# Shaping an antibody against a BamD-like protein

The target is a Spirochaetota outer membrane lipoprotein BamD-like domain-containing protein: MFKKTLFSSFLLLVFFGCSSVNVRPLSELSDPRLIFEEGLKLVSAKEYNMAMDYFNFILTNYSQPENEKYYSWALYETGFCFYMLGDDKQALDHFNLVLGSAKTRGPRNLASLLKDKISRGNGYKNTSYN

The starting binder is an antibody Fv: VH: EVQLVESGGGLVQPGGSLRLSCAASGFNYLLDLIHWVRQAPGKGLEWVGLIILRFGPTIYDPKFQDRATISADNSKNTAYLQMNSLRAEDTAVYYCAREDDLYIDYWGQGTLVTVSS VL: DIQMTQSPSSLSASVGDRVTITCRASRDVRNYLNWYQQKPGKAPKVLIYYADTLAEGVPSRFSGSGSGTDYTLTISSLQPEDFATYYCLQEWYPTDTFGQGTKVEIK

Computed backbone of the complex, before any changes:
Amino acid sequence: MFKKTLFSSFLLLVFFGCSSVNVRPLSELSDPRLIFEEGLKLVSAKEYNMAMDYFNFILTNYSQPENEKYYSWALYETGFCFYMLGDDKQALDHFNLVLGSAKTRGPRNLASLLKDKISRGNGYKNTSYN
Amino acid sequence: EVQLVESGGGLVQPGGSLRLSCAASGFNYLLDLIHWVRQAPGKGLEWVGLIILRFGPTIYDPKFQDRATISADNSKNTAYLQMNSLRAEDTAVYYCAREDDLYIDYWGQGTLVTVSS
Amino acid sequence: DIQMTQSPSSLSASVGDRVTITCRASRDVRNYLNWYQQKPGKAPKVLIYYADTLAEGVPSRFSGSGSGTDYTLTISSLQPEDFATYYCLQEWYPTDTFGQGTKVEIK
């Protein structure tokens, strides 16, 4: 009873969260800057899975080198979303891709800082315990 | 067009503090970086640190880490440099500069801070 | 922890001369090496980024080259307006490092 009530309350919180976030659908957007800005609104609303839909759209449709700025930021923000969801493996994978390919400082420096934070702050996530 | 304007310079006594402002306009502020760079009279450029305006993380040259604070108020498109425990060698022109993703492309005019007894 | 060493520290040259300024990094900076020009009383201005790419509006007599730890700024035919101090800057590591500068004086 209580656990089912919490699950129902979680669904209501998700619905309530979605109704408090006003984003334009990807089908209406053709400018990677605008797509990225909608993704940022979703990050601010803690809708990380939805935010990644927007960032992944950039990664698929607006690649390097023509779209270096928004591609590199989208790659970082995807890693950040995985980090906030507690998926440190996917977060580290994306931060390593940023560090290996991005020509821009913002994504590189943030990826480096969060990679270091994962190493210091979550030892049990970074190791196999005996 | 992109414009950066520093303010808050002037005469400061040793042991005092400075608080500089960098007012920015004409670009997409949130995806850019703001650097602080200083130059003592007749000397070279010295990097102090930066702020990544996306969420506000900061990075400093280690020699300033303990007494410098870079911050931003994104609602005012303004970045700040606070430095404490000033000494004569902190006398310099202080520049703020924007990095748009690839390199530092715009600099402010600089503001002079003089630390003298 | 990255040192950036420019050579020479200063030079005098005549209009029309080819000028070469070098910048050595203590570790590989992966071509994230920029060149700036600063005239007296002015803020610095970017010339070259990513080792060899000419910034917008910069005259073609300026060029950059190098890789790894060794980088070069070349002015193919020095003009009177090129009297300035030139700085390299590395941006590969989280903290930035300027070279100490090279002052170019026109005879």

Numbering is sequential along each chain. Binder residues are marked heavy or light; all others are the target's. Structures and binding changes alike come from computation, and none has been measured.

The site is mostly helical. The heavy chain covers an aromatic patch (Phe36, Tyr70, Trp73) and reaches Glu77 and Leu110. Both chains meet a basic stretch holding Lys103, Arg105 and Arg108. Each mutant is built on, and compared with, the best design so far, called the template.

## 1. Heavy D101S

What does heavy D101S do in CDR-H3? Predicted binding is essentially unchanged, and the template stays. The aspartate hydrogen-bonds to Trp73, rests against Thr104 and pairs backbones with Arg105. Serine only grazes this region, while light Tyr50 gains contact with Lys103, possibly compensating.

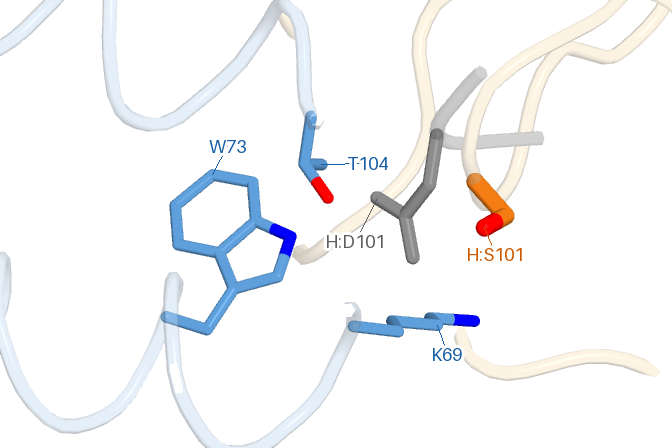
Heavy D101S, with the old side chain gray, the new one orange, and target Lys69, Trp73 and Thr104 blue. These views use one predicted model apiece and draw its polar contacts as dashes; some don't hold up in repeat predictions, and the text doesn't count them.

## 2. Heavy I52L and D101R

How do heavy I52L and D101R fare together? They are expected to hurt and are dropped. In the template, heavy Ile52 lies against Asn109 and Leu110. The mutant cannot be placed reliably, so repulsion between the new arginine and Lys69 or Arg105 is only a guess.

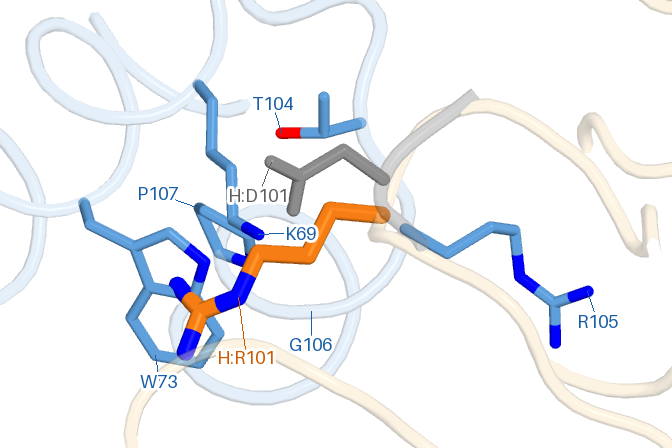
Heavy D101R overlaid on the template's pose, near target Lys69, Trp73 and Arg105.

## 3. Heavy F55L and light Y50F

What follows from heavy F55L with light Y50F? Predicted binding holds level, so neither is kept. Heavy position 55 trades Phe80 for Trp73, light position 50 loses its faint touch on Lys103, and heavy Arg54 lets go of Trp73 and Glu77. The contacts do not explain why these losses are tolerated.

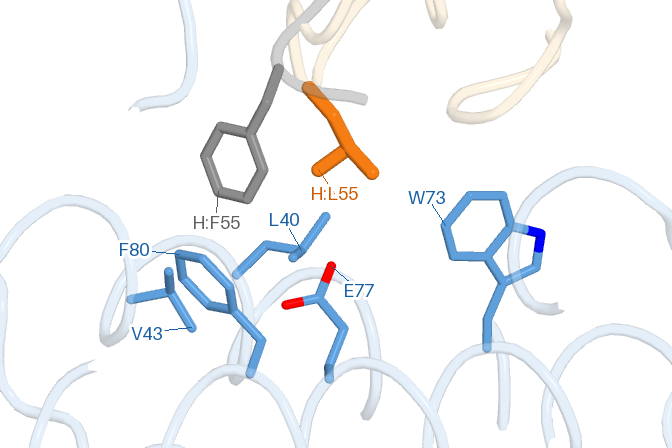
Heavy F55L beside target Trp73, Glu77 and Phe80.

## 4. Heavy R54F and light D96W

What if heavy R54F and light D96W exchange charges for rings? Predicted binding is reduced, and the template stands. No dependable pose emerges, but rings cannot reproduce the salt bridges from heavy Arg54 to Glu77 and light Asp96 to Arg105. Either replacement could be responsible.

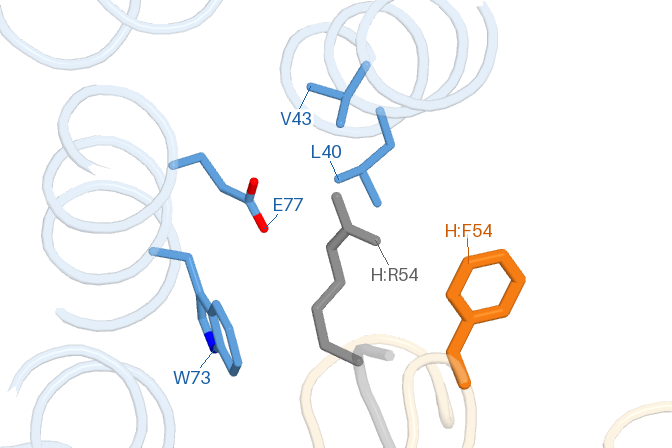
Heavy R54F overlaid on the template's pose, near target Leu40, Trp73 and Glu77.

## 5. Heavy I52V and light E91Q

Do heavy I52V and light E91Q change anything? The pair is expected to hurt and is discarded. The mutant's placement is uncertain. Glutamine lacks the charge that pairs light Glu91 with Arg105, and valine offers Asn109 and Leu110 less surface, so both may contribute.

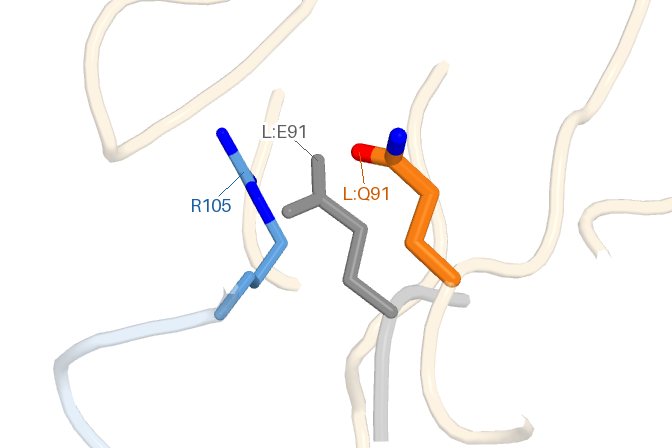
Light E91Q beside target Arg105.

## 6. Heavy L33I

How does heavy L33I play out in CDR-H1? It leaves predicted binding about the same and is not adopted. Leucine skims Arg105 and Gly106, whereas isoleucine settles against Arg105, apparently too small a difference to matter.

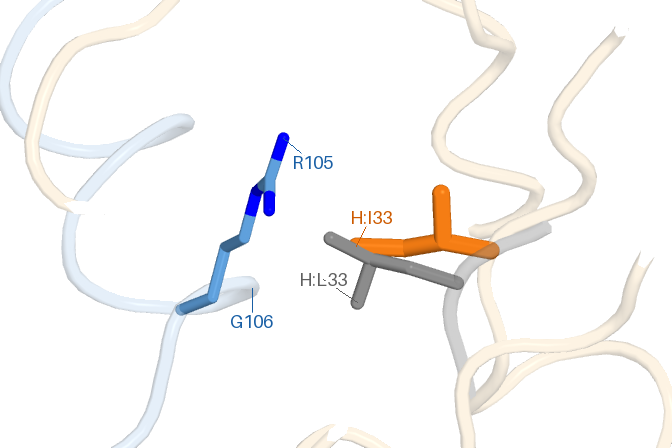
Heavy L33I beside target Arg105 and Gly106.

## 7. Heavy L102N

What comes of the polar replacement heavy L102N? Little change in binding is predicted, and leucine stays. Asparagine loosens the contact with Lys103, and heavy Arg54 leaves Trp73. Neither contact seems decisive in this template.

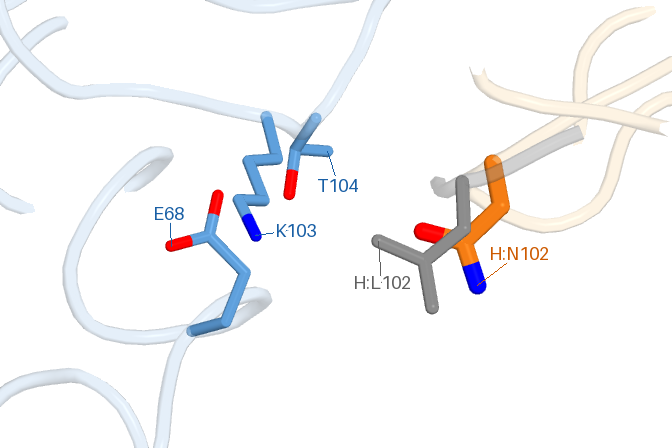
Heavy L102N near target Glu68, Lys103 and Thr104.

## 8. Heavy E99D and light P94L

What happens with heavy E99D and light P94L? Predicted binding is greatly improved, and this mutant becomes the template.

In CDR-L3, proline only brushed the target. Leucine lies against Asn109 and Leu113 and hydrogen-bonds through its backbone to Arg105; unlike proline, it has a backbone NH to offer. The shorter heavy Asp99 gives up the Arg105 salt bridge, and heavy Arg54 loses Trp73 and Glu77, but heavy Asp101 gains hydrogen bonds to the backbone of Arg105 and Gly106. The gains plausibly outweigh the losses, though neither replacement can be credited alone.

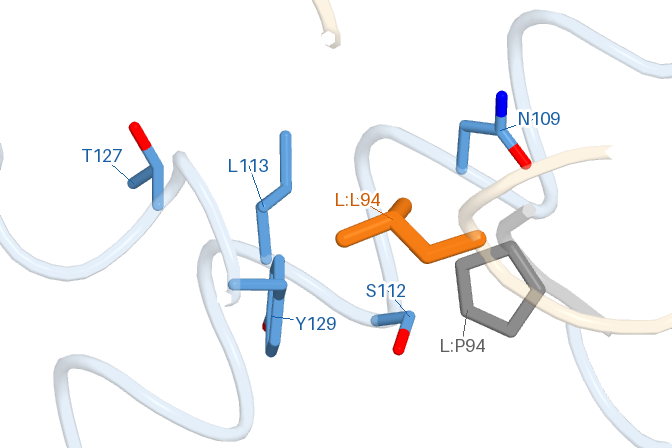
Light P94L near target Asn109, Ser112 and Leu113.

## 9. Heavy D101S and light Y32F

How does this template take heavy D101S with light Y32F? Predicted binding falls, so both are dropped. Serine loses the side-chain hydrogen bonds to Trp73 and the Arg105–Gly106 backbone. Phenylalanine still meets Lys103 and Arg108 but lacks the hydroxyl to bond with Ala102's backbone. Either loss could matter, and other heavy-chain contacts shift too.

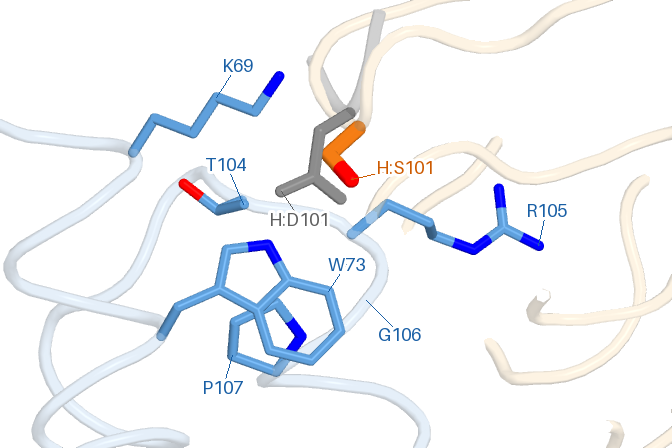
Heavy D101S near target Trp73, Arg105 and Gly106.

## 10. Heavy L31F

What does heavy L31F do at the aromatic patch? It is expected to help and is carried forward. Phenylalanine retains leucine's contacts with Lys69, Tyr70 and Trp73 and adds Phe36, suggesting that a ring fills the patch better. Elsewhere, heavy Leu102 reaches Lys69 and heavy Leu30 leaves Glu37.

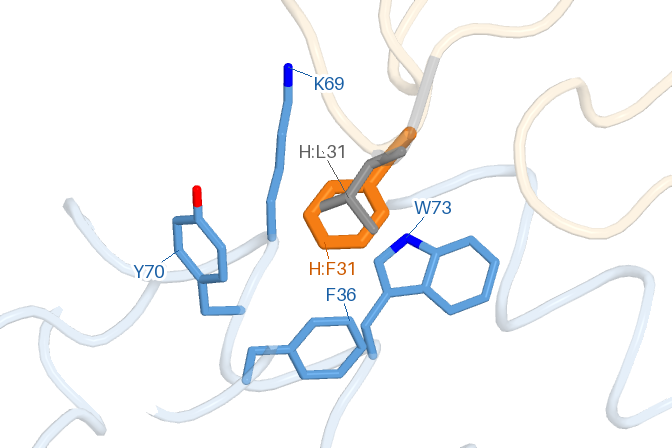
Heavy L31F among target Phe36, Lys69, Tyr70 and Trp73.

## 11. Heavy D100P and light E91G

Where do heavy D100P and light E91G lead? Predicted binding is sharply reduced, and the template stays. Their backbone hydrogen bonds, to Lys69 and Arg108 respectively, survive. However, Arg105 loses its salt bridge to light Glu91 and its backbone pairing with heavy Asp101. Lost charge, a proline-constrained loop, or both may be the cause.

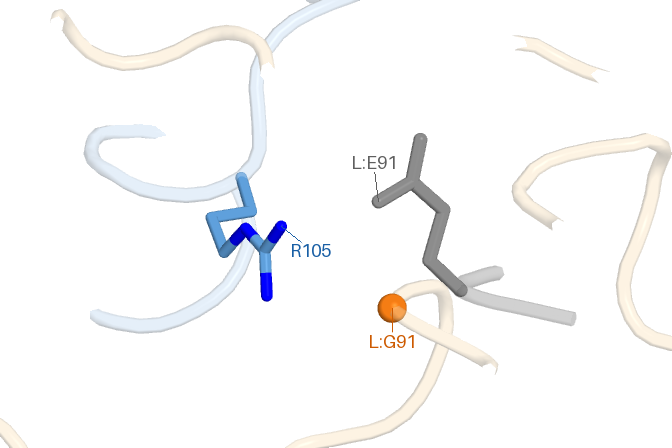
Light E91G beside target Arg105.

## 12. Heavy F55R

What if heavy F55R adds a charge to CDR-H2? Predicted binding improves, giving a new template. Phenylalanine leaned on Trp73; arginine forms a salt bridge with Glu77 and lies along Phe80 and Leu110. Heavy Arg54 also gains contact with Phe36, Leu40 and Trp73. A long chain with a positive tip seems to suit this mixed surface, whereas the leucine tried earlier offered no charge.

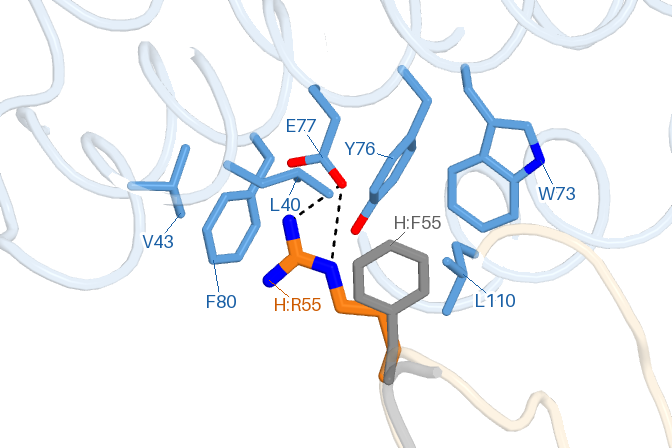
Heavy F55R near target Trp73, Glu77, Phe80 and Leu110.

## 13. Heavy D101S

What does heavy D101S do alone on this template? It is expected to hurt badly and is rejected. Serine keeps the Thr104 contact and backbone pairing with Arg105, but loses the side-chain bonds to Trp73 and the Arg105–Gly106 backbone. The latter arrived with mutant 8, which may explain why the same replacement is neutral in mutant 1.

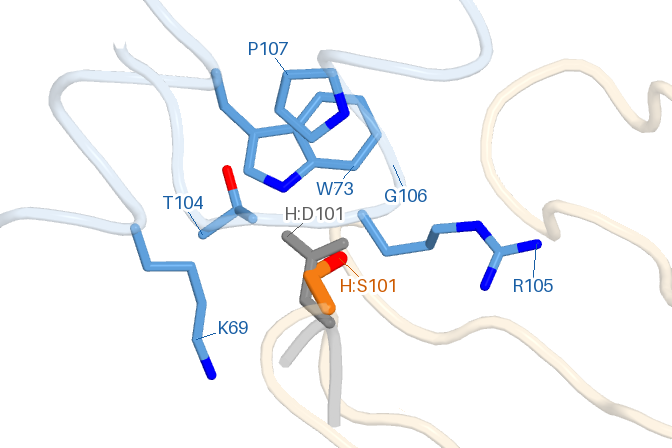
Heavy D101S near target Trp73, Thr104, Arg105 and Gly106.

## 14. Heavy N28D and P57T

How do heavy N28D and P57T compare with the template? Predicted binding is improved, and both are kept. Asparagine had no lasting partner, while aspartate forms a salt bridge with Arg33. Threonine touches Leu110 as proline did. The new charge pair is a plausible explanation, but neither replacement is tested alone.

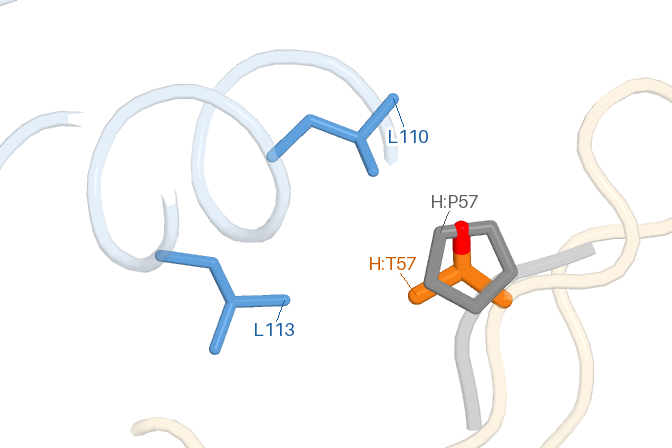
Heavy P57T beside target Leu110 and Leu113.

## 15. Heavy I59V and D99G

What results from trimming side chains with heavy I59V and D99G? They are expected to hurt, so neither is retained. Valine scarcely reaches Asn109, where isoleucine sat, and glycine loses a marginal contact with Arg105. Heavy Asp100's backbone bond to Lys69 also disappears. Thinner packing or a looser CDR-H3 may outweigh contacts gained at Gly106 and Leu110.

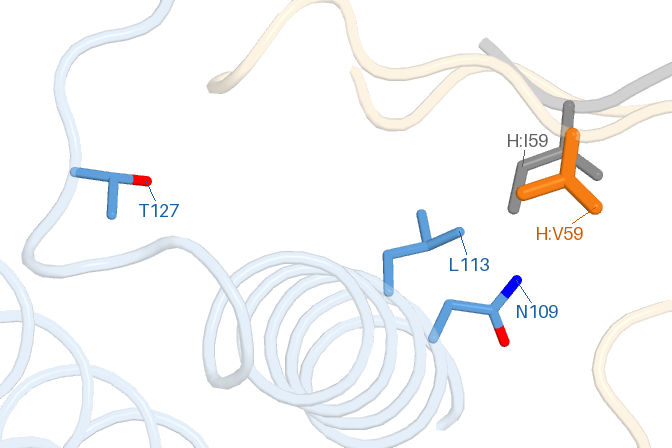
Heavy I59V near target Asn109, Leu113 and Thr127.

## 16. Heavy D101H

How does heavy D101H fare? Predicted binding is reduced, and aspartate stays. Histidine touches Lys69 and Thr104 and preserves backbone pairing with Arg105, but forfeits the side-chain bonds to Trp73, Arg105 and Gly106. Packing apparently cannot substitute for the carboxylate.

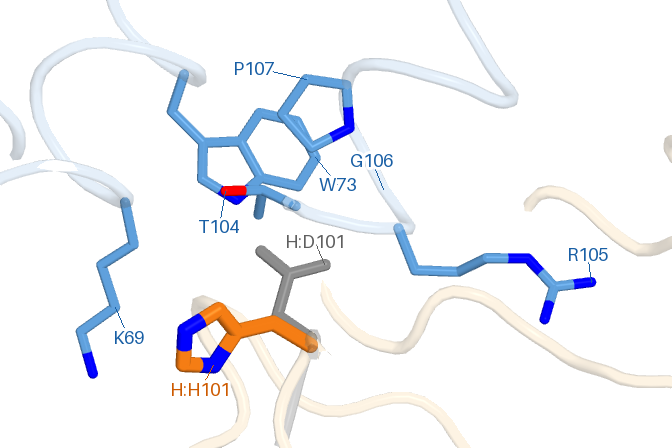
Heavy D101H near target Lys69, Trp73, Thr104 and Arg105.

## What the predictions favor

Mutant 14 is the best overall, with predicted binding far above the start. It carries heavy N28D, L31F, F55R, P57T and E99D, plus light P94L: VH: EVQLVESGGGLVQPGGSLRLSCAASGFDYLFDLIHWVRQAPGKGLEWVGLIILRRGTTIYDPKFQDRATISADNSKNTAYLQMNSLRAEDTAVYYCARDDDLYIDYWGQGTLVTVSS VL: DIQMTQSPSSLSASVGDRVTITCRASRDVRNYLNWYQQKPGKAPKVLIYYADTLAEGVPSRFSGSGSGTDYTLTISSLQPEDFATYYCLQEWYLTDTFGQGTKVEIK

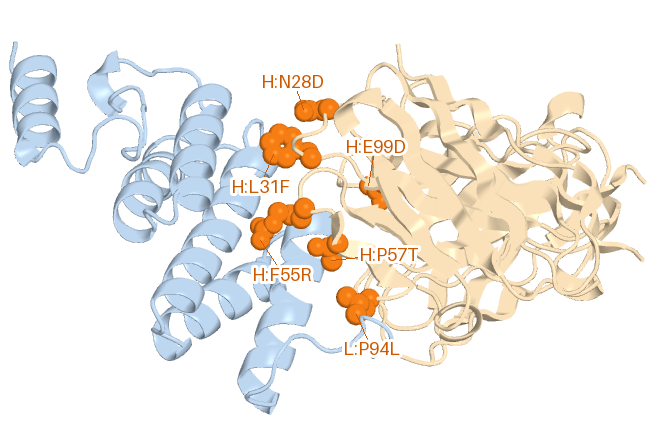
The final complex, with the target pale blue, the binder pale orange and side chains changed from the start as orange spheres.

The predictions favor acidic side chains around Arg105: heavy Asp101 to accept hydrogen bonds, and light Glu91 and Asp96 for salt bridges. They also favor an aromatic ring at heavy position 31 and arginine at heavy position 55, facing Glu77 alongside heavy Arg54. Light Leu94 against Asn109 and Leu113, and heavy Asp28 opposite Arg33, look useful, although each arrives with another replacement.

Heavy positions 33 and 102 tolerate the replacements tried. The clearest thing to avoid is replacing heavy Asp101 once its hydrogen-bond network has formed. Paired replacements also argue, less directly, against removing the charges of light Glu91, light Asp96 or heavy Arg54, shortening heavy Ile52 or Ile59, and introducing proline or glycine into CDR-H3.